User: The target is an ABM domain-containing protein: MIIIAGRLHVAPADRDRYLAEVANVARLAREAPGCSDFVQAADALDDTRINVYERWESDDDLHRFRAAGGPALDLPPLQDANVRKYRISSDEEP

The starting nanobody is: QLQLQESGPGLVKPSETLSLTCTVSGGSVLSYFYSWGWIRQPPGKGLEWIGDINLSESAYYNPSLENRVTISVDTSKNQFSLKLSSVTAADTAVYYCARLSAGSTDVSLVNVRGQGTLVTVSS

Computed backbone of the complex, before any changes:
């Protein structure tokens, strides 16, 4: 079980276009074997920020999805990023 | 379109450090969906993954090389680099820089690669 989470930053004027391009990737990812969630969403407080959340059963499932390639993306440039992979040993109710 | 170009010396003496730079044009090294790395092909052999680096600058290396290899990124120059220390004749190969689709350790994930540069280790 792995979670990929963090933040990306783009120019404020670019964020809507960035997220529109990513929406097709999110749809494909949620149909892919081993993906239980795939989200990139605008932050409510910082208009440069995109919040990232993905949940994959294994590295192999994530790897296979990314290796398959997807639609060509015309993404605005990122200005900053801090995204990490977390390996999950257990989960519990909050 | 996205292009990758290797640069660096083609001849390196044994025990010295092999140093290569990849210049990326038509795209940015700062990318969520890709990692940036190096592969090599020794004469008469298959492709060998050396390592790659992702947008958070976490590097992953082939275990057989990890004590000798460093990959780094310079986002201001849109470049990434390879340093391989303590080289021997076994390190003679064509070296390619590459974009990989998944932050992966596997050459089967090479999305785009450069034309390659031959590096010969010889006295």
């Amino acid at each position: 079980m792995i979670i990929i989470a963090g933040r990306l930053h783009v120019a404020p004027a670019d964020r809507d276009r960035y997220l529109a391009e990513v929406a097709n990737v999110a749809r494909l990812a949620r149909e892919a074997p081993g993906c239980s969630d795939f989200v990139q969403a605008a932050d409510a407080l910082d208009d440069t920020r995109i919040n990232v959340y993905e949940r994959w059963e294994s590295d192999d499932d994530l790897h296979r999805f990314r290796a398959a390639g997807g639609p060509a993306l015309d993404l605005p440039p990122l200005q900053d990023a801090n995204v990490r992979k977390y390996r999950i040993s257990s989960d519990e109710e909050p | 379109q996205l292009q990758l170009q290797e640069s660096g010396p083609g001849l390196v003496k044994p025990s010295e450090t092999l140093s290569l730079t990849c210049t990326v044009s038509g795209g940015s090294v700062l990318s969520y969906f890709y990692s940036w790395g190096w592969i090599r092909q020794p004469p008469g052999k298959g492709l060998e993954w050396i390592g790659d680096i992702n947008l958070s600058e976490s590097a992953y290396y082939n275990p057989s090389l990890e004590n000798r290899v460093t990959i780094s990124v310079d986002t201001s120059k849109n470049q990434f680099s390879l340093k391989l220390s303590s080289v021997t004749a076994a390190d003679t190969a064509v070296y390619y820089c590459a974009r990989l689709s998944a932050g992966s350790t596997d050459v089967s994930l090479v999305n785009v690669r450069g034309q390659g540069t031959l590096v010969t280790v010889s006295s």

Where do they meet?

Reply: The site spans the target's helices, strands and a loop. With each chain numbered sequentially, not by an antibody scheme, the binder's CDR1 loop places Leu30, Tyr32 and Phe33 against largely hydrophobic residues. Its CDR2 Leu55 meets target Ala81, and its CDR3 Ala102 meets target Arg66. All structures and outcomes here are predicted rather than measured.

User: The first step mutates the binder with Phe33Leu, Ser58Tyr and Ser104Tyr. What happens?

Reply: Phe33 sits among target Val22, Val25, Leu73 and Leu75, Ser58 has no stable partner, and Ser104 grazes target His63. The variant is inferior to the start by the score, so the start remains the running best. No reliable pose emerges. Leucine may underfill the hydrophobic patch, but its effect is not isolated.

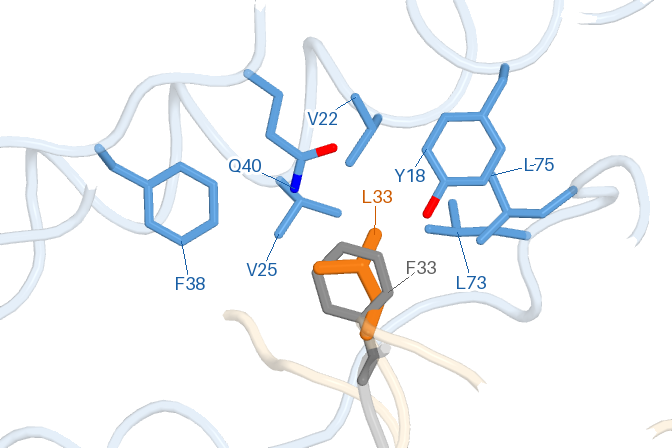
Phe33Leu, old side chain gray and new orange, with target Val22, Val25, Leu73 and Leu75 in blue. Each close-up shows one of several predicted models, with close polar atoms joined by dashes; only those that persist from model to model count as bonds in the text.

User: What about Ser101Pro in CDR3?

Reply: Ser101 only brushes target Arg66 and Ala67. The mutation is computed to be favorable and joins the running best. Proline rests against both residues, so its ring probably adds contact with that helix, and it may also stiffen the loop.

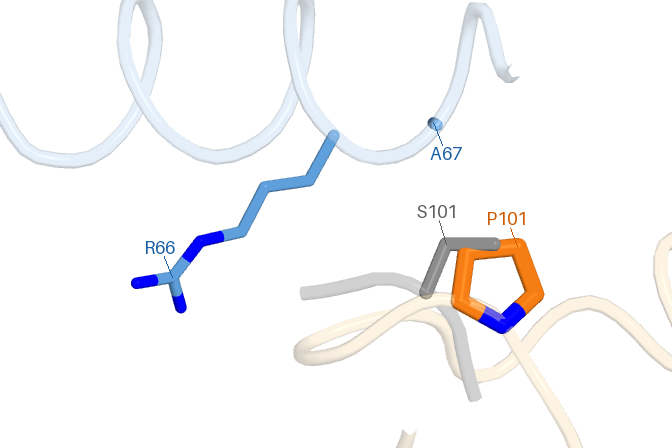
Ser101Pro beside target Arg66 and Ala67.

User: And Leu30Lys, Ser31Leu and Pro101Glu together?

Reply: Leu30 lies against target Leu78 and Asp80, Ser31 skims that same leucine, and Pro101 has its helix contacts. By the score this is far inferior, and the binder cannot be placed with confidence. Putting charges at two packing positions is a plausible cause.

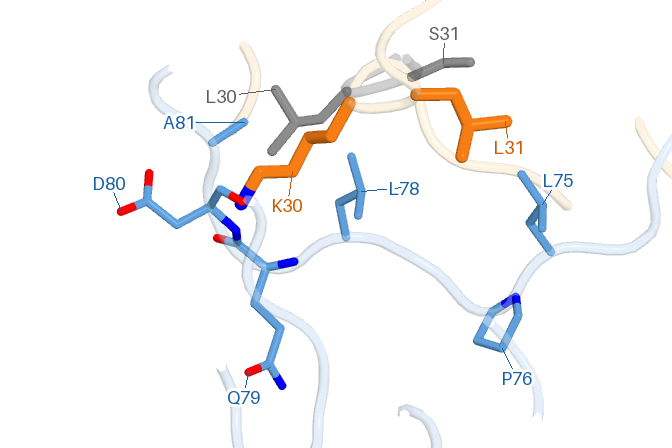
Leu30Lys and Ser31Leu, overlaid on the earlier pose near target Leu78 and Asp80.

User: How does Pro101Trp fare alone?

Reply: It replaces the ring lying on target Arg66 and Ala67, and is computed to be unfavorable. Tryptophan reaches target Gly69, Gly70, Pro71 and Leu73 instead, perhaps because it is too large for proline's spot. Pro101 stays.

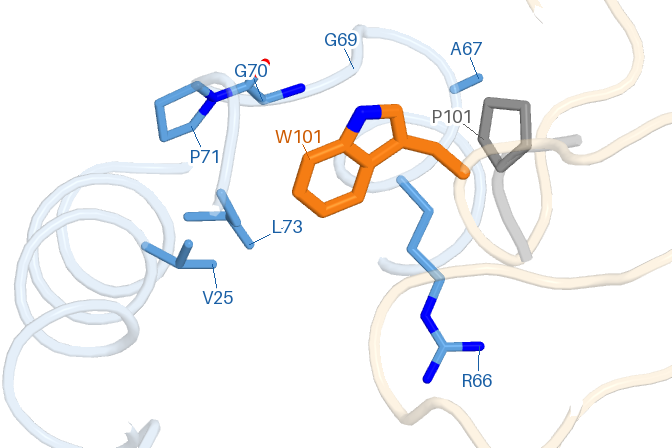
Pro101Trp with target Arg66, Ala67, Pro71 and Leu73.

User: What do Tyr32Asn, Phe33Leu and Ser56Met do?

Reply: Tyr32 contacts target Leu8, Val52 and Val83 and hydrogen-bonds to target Glu54. Phe33 occupies its hydrophobic patch, and Ser56 hydrogen-bonds to the backbone of target Val83. The set is computed to be strongly unfavorable, with no dependable pose. Losing two aromatic rings probably removes much of the central packing.

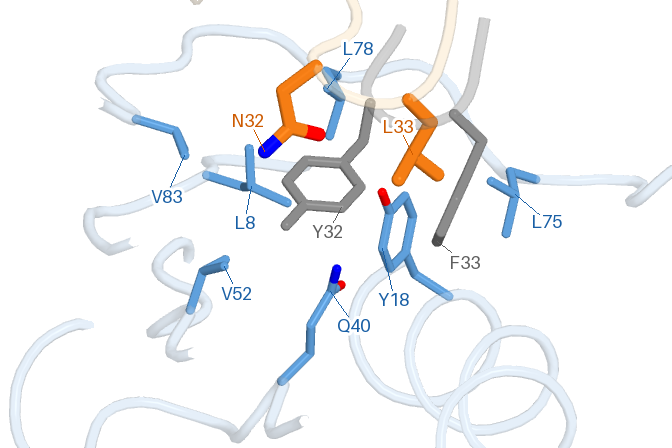
Phe33Leu and Tyr32Asn, overlaid on the earlier pose near target Leu8, Val52 and Leu75.

User: How about Leu30Phe, Ala102Pro and Leu109Ile?

Reply: Leu30 touches target Leu78 and Asp80, Ala102 target Arg66, and Leu109 target Ala67. The result is far inferior by the score. Its placement is uncertain, so crowding at position 30 or a distorted CDR3 backbone are only guesses.

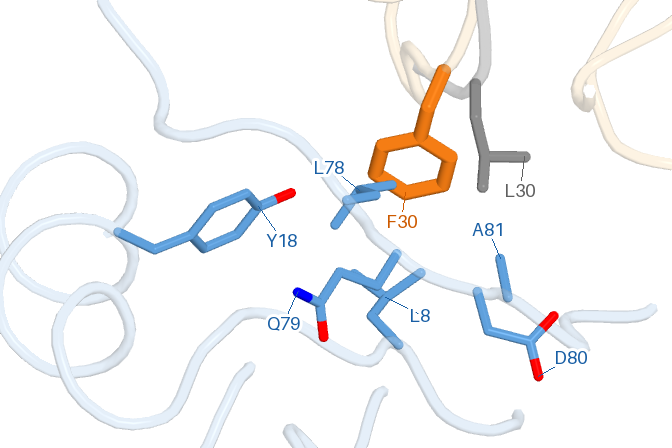
Leu30Phe, overlaid on the earlier pose near target Leu78 and Asp80.

User: And Ser31Asp, Asn54Tyr and Ser104Tyr?

Reply: Ser31 grazes target Leu78, while Asn54 and Ser104 have no consistent partner in the running best. This step is far superior by the score, and all three mutations carry forward. Tyr104 settles against target His63, Tyr54 brushes target Arg66, and Asp31 still grazes target Leu78, while Leu109 loosens from target Ala67. The ring contact with histidine plausibly helps, but the credit belongs to the set.

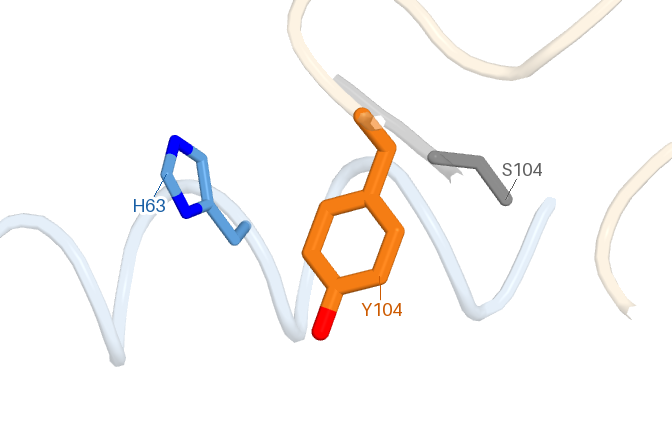
Ser104Tyr beside target His63.

User: What comes of Asp31Phe?

Reply: Asp31 has only its glancing contact with target Leu78. The mutation is computed to be unfavorable. Phenylalanine reaches target Leu75, but binder Tyr32 stops packing against target Glu54, suggesting that bulk here disturbs its neighbor.

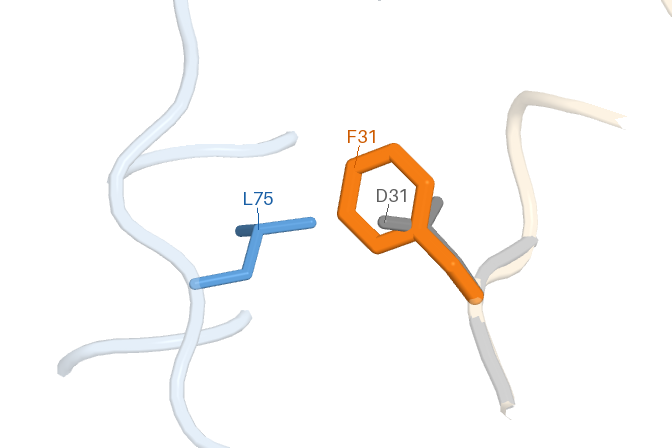
Asp31Phe beside target Leu75.

User: What about Asp31Gly, Ala102Tyr and Tyr104Ser?

Reply: The old residues respectively skim target Leu78 and rest on target Arg66 and His63. The score marks this variant as far inferior. Tyr102 packs and hydrogen-bonds with target Arg66, and binder Glu57 gains a salt bridge to target Arg84. However, Ser104 leaves target His63, Tyr32 loses packing with target Glu54, and Pro101 loses it with target Ala67. The new polar contacts apparently cannot repay those losses.

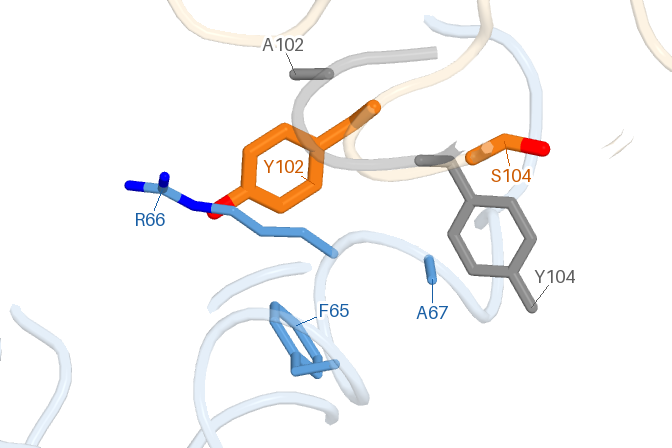
Ala102Tyr and Tyr104Ser near target Arg66 and Ala67, with the old binder overlaid on the new pose.

User: And Phe33Asp, Tyr104Trp and Leu109Ile?

Reply: Phe33 sits among the target's valines and leucines, Tyr104 lies on target His63, and Leu109 just reaches target Ala67. The combination is computed to be very unfavorable and yields no trustworthy pose. Burying aspartate's charge in a nonpolar patch is the likeliest problem.

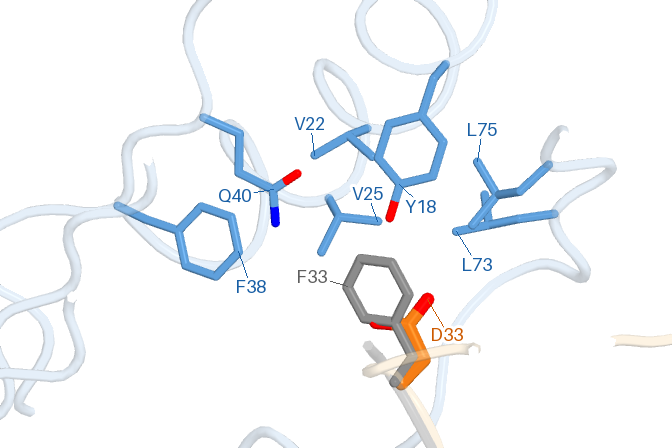
Phe33Asp, overlaid on the earlier pose near target Val22, Val25 and Leu73.

User: What does Phe33Ala do by itself?

Reply: It removes the ring touching target Val22, Val25, Leu73 and Leu75. The variant is far inferior by the score, with no settled placement. This single mutation isolates the ring's importance, which probably lies in filling the space between the target's helix and loop.

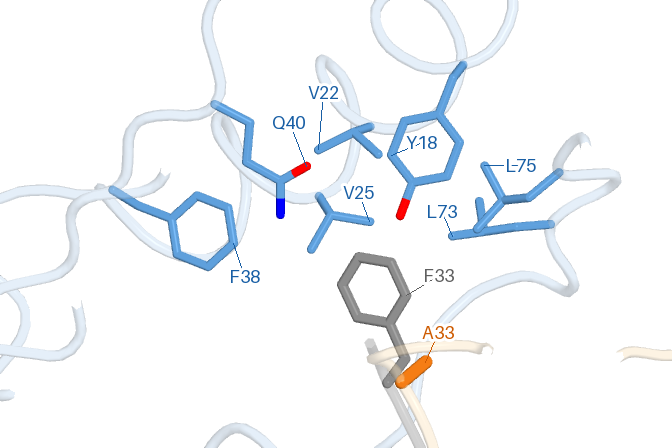
Phe33Ala, overlaid on the earlier pose near target Val22, Val25 and Leu75.

User: How do Asp31Lys, Phe33Val and Leu55Ile fare?

Reply: Asp31 brushes target Leu78, Phe33 fills its patch, and Leu55 contacts target Ala81 and Val83. Together they are computed to be strongly unfavorable. No clear pose remains. Valine may be too short, like alanine, though the charge reversal and altered branching could contribute.

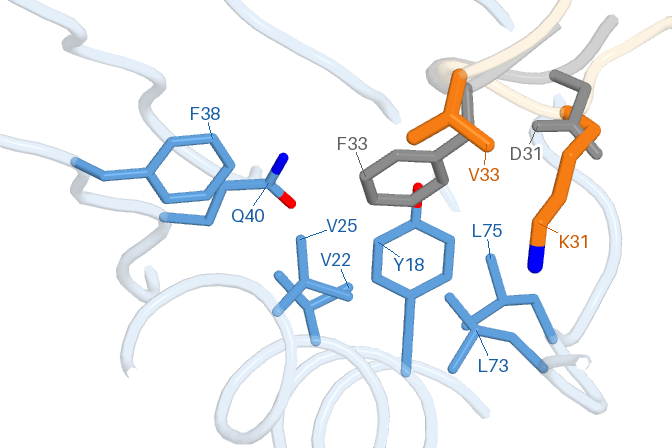
Phe33Val and Asp31Lys, overlaid on the earlier pose near target Val22, Leu73 and Leu75.

User: And Gly103Tyr?

Reply: Gly103 lightly touches target His63 and Arg66. By the score, tyrosine is inferior. It gains packing with target Ile4, Leu62 and Arg66, so the contacts do not explain the result. CDR3 may need glycine's backbone freedom.

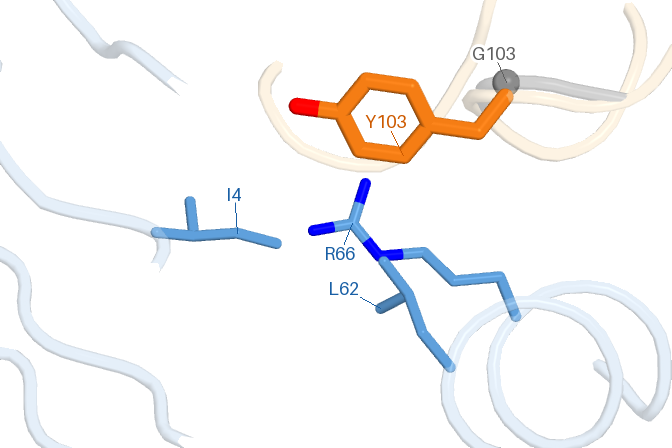
Gly103Tyr with target Ile4, Leu62 and Arg66.

User: What about Tyr32Leu?

Reply: Tyr32 lies against target Leu8, Val52, Glu54 and Val83, hydrogen-bonding to the glutamate. The mutation is computed to be highly unfavorable, leaving the pose unresolved. Hydrophobicity alone seems insufficient, although this step cannot separate the ring's role from the hydroxyl's.

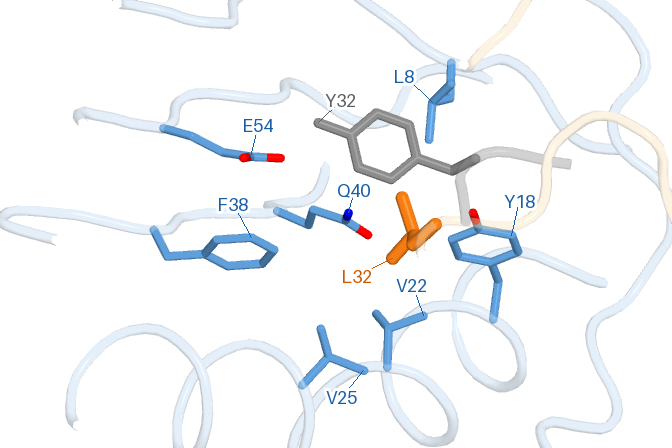
Tyr32Leu, overlaid on the earlier pose near target Leu8 and Glu54.

User: What happens with Ser35Glu, Ala59Pro and Tyr104Ser?

Reply: Of these, only Tyr104 has a steady partner, target His63. The variant is inferior by the score. None of the new residues holds a contact, though binder Leu109 regains target Ala67. Losing the tyrosine is a reasonable explanation, but the other mutations could act indirectly.

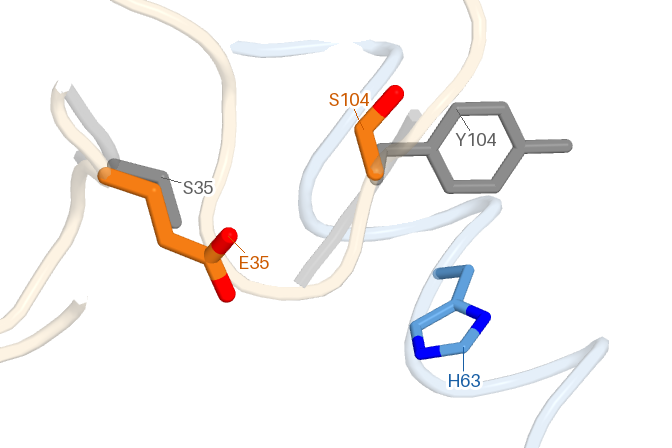
Tyr104Ser and Ser35Glu, shown with target His63.

User: And Asp31Met?

Reply: Asp31 sits at the edge of target Leu78. The change is computed to be unfavorable. Methionine also just grazes that residue, while other contacts shift. Tyr32 loses packing with target Val52 and Glu54, Phe33 trades target Leu75 for Phe38, and Leu109 gains target Ala67. As with phenylalanine, a larger nonpolar side chain seems to unsettle the aromatic pair.

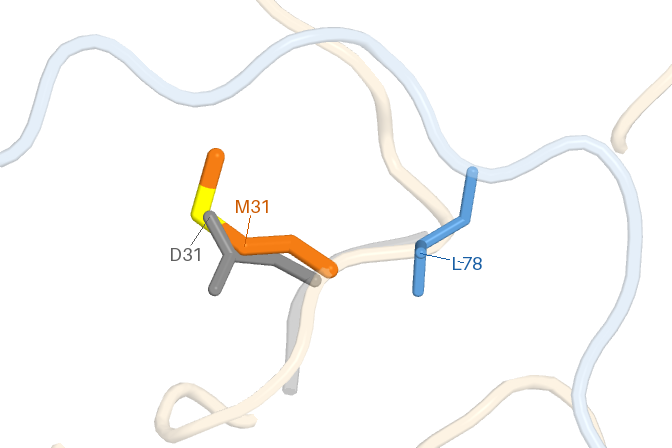
Asp31Met beside target Leu78.

User: How about Tyr32Lys, Phe33Trp and Leu55Tyr?

Reply: Tyr32 and Leu55 lie on the target's strands, sharing its Val83, and Phe33 fills the adjacent patch. This is far inferior by the score, without a credible pose. Lost tyrosine contacts and crowding by larger rings could both matter.

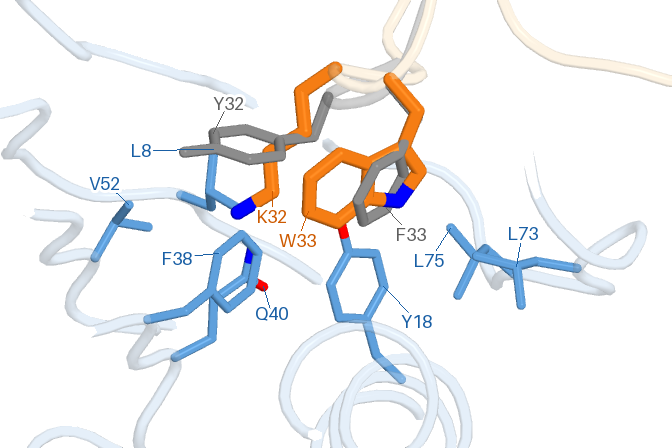
Phe33Trp and Tyr32Lys, overlaid on the earlier pose near target Leu8, Val52 and Leu73.

User: And Phe33Tyr, Pro101Tyr and Gly103Leu?

Reply: Phe33 has its nonpolar partners, Pro101 rests on target Arg66 and Ala67, and Gly103 skims target His63 and Arg66. The step is computed to be strongly unfavorable, and no pose is convincing. Bulk at positions 101 and 103 is costly in the single mutations, so the added hydroxyl at 33 cannot take sole blame.

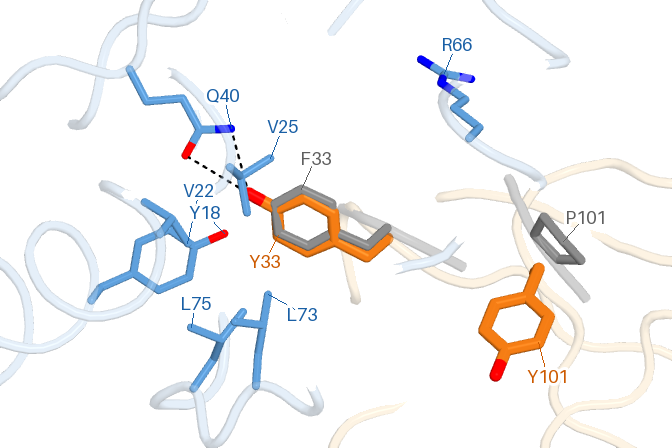
Phe33Tyr and Pro101Tyr with target Val22, Val25, Arg66 and Leu73.

User: Which design ranks highest overall?

Reply: The one carrying Ser31Asp, Asn54Tyr, Ser101Pro and Ser104Tyr. It is far superior to the start by the score, and its interface is confidently predicted: QLQLQESGPGLVKPSETLSLTCTVSGGSVLDYFYSWGWIRQPPGKGLEWIGDIYLSESAYYNPSLENRVTISVDTSKNQFSLKLSSVTAADTAVYYCARLPAGYTDVSLVNVRGQGTLVTVSS

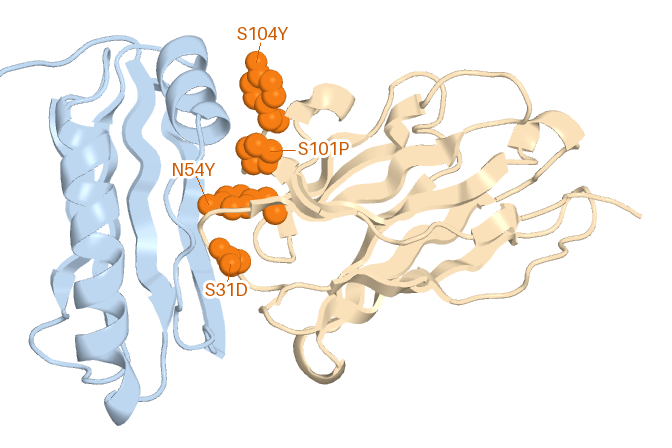
The final complex, target pale blue and binder pale orange, with side chains changed from the start as orange spheres.

User: What does this target want from a binder?

Reply: The predictions favor an aromatic pair in CDR1, with Tyr32 on the target's strands, hydrogen-bonded to its Glu54, and Phe33 among target Val22, Val25, Leu73 and Leu75. Binder Leu30 and Leu55 add nonpolar packing alongside, though neither is varied alone.

In CDR3 they favor compact residues against the helix bearing target Arg66, namely Pro101, Ala102 and Gly103, followed by Tyr104 on target His63. The evidence for positions 102 and 104 comes only from combined mutations.

They disfavor shrinking either CDR1 aromatic, placing large nonpolar side chains at binder position 31, and adding bulk at 101 or 103. Extra contacts do not improve predicted binding here when they displace the existing packing.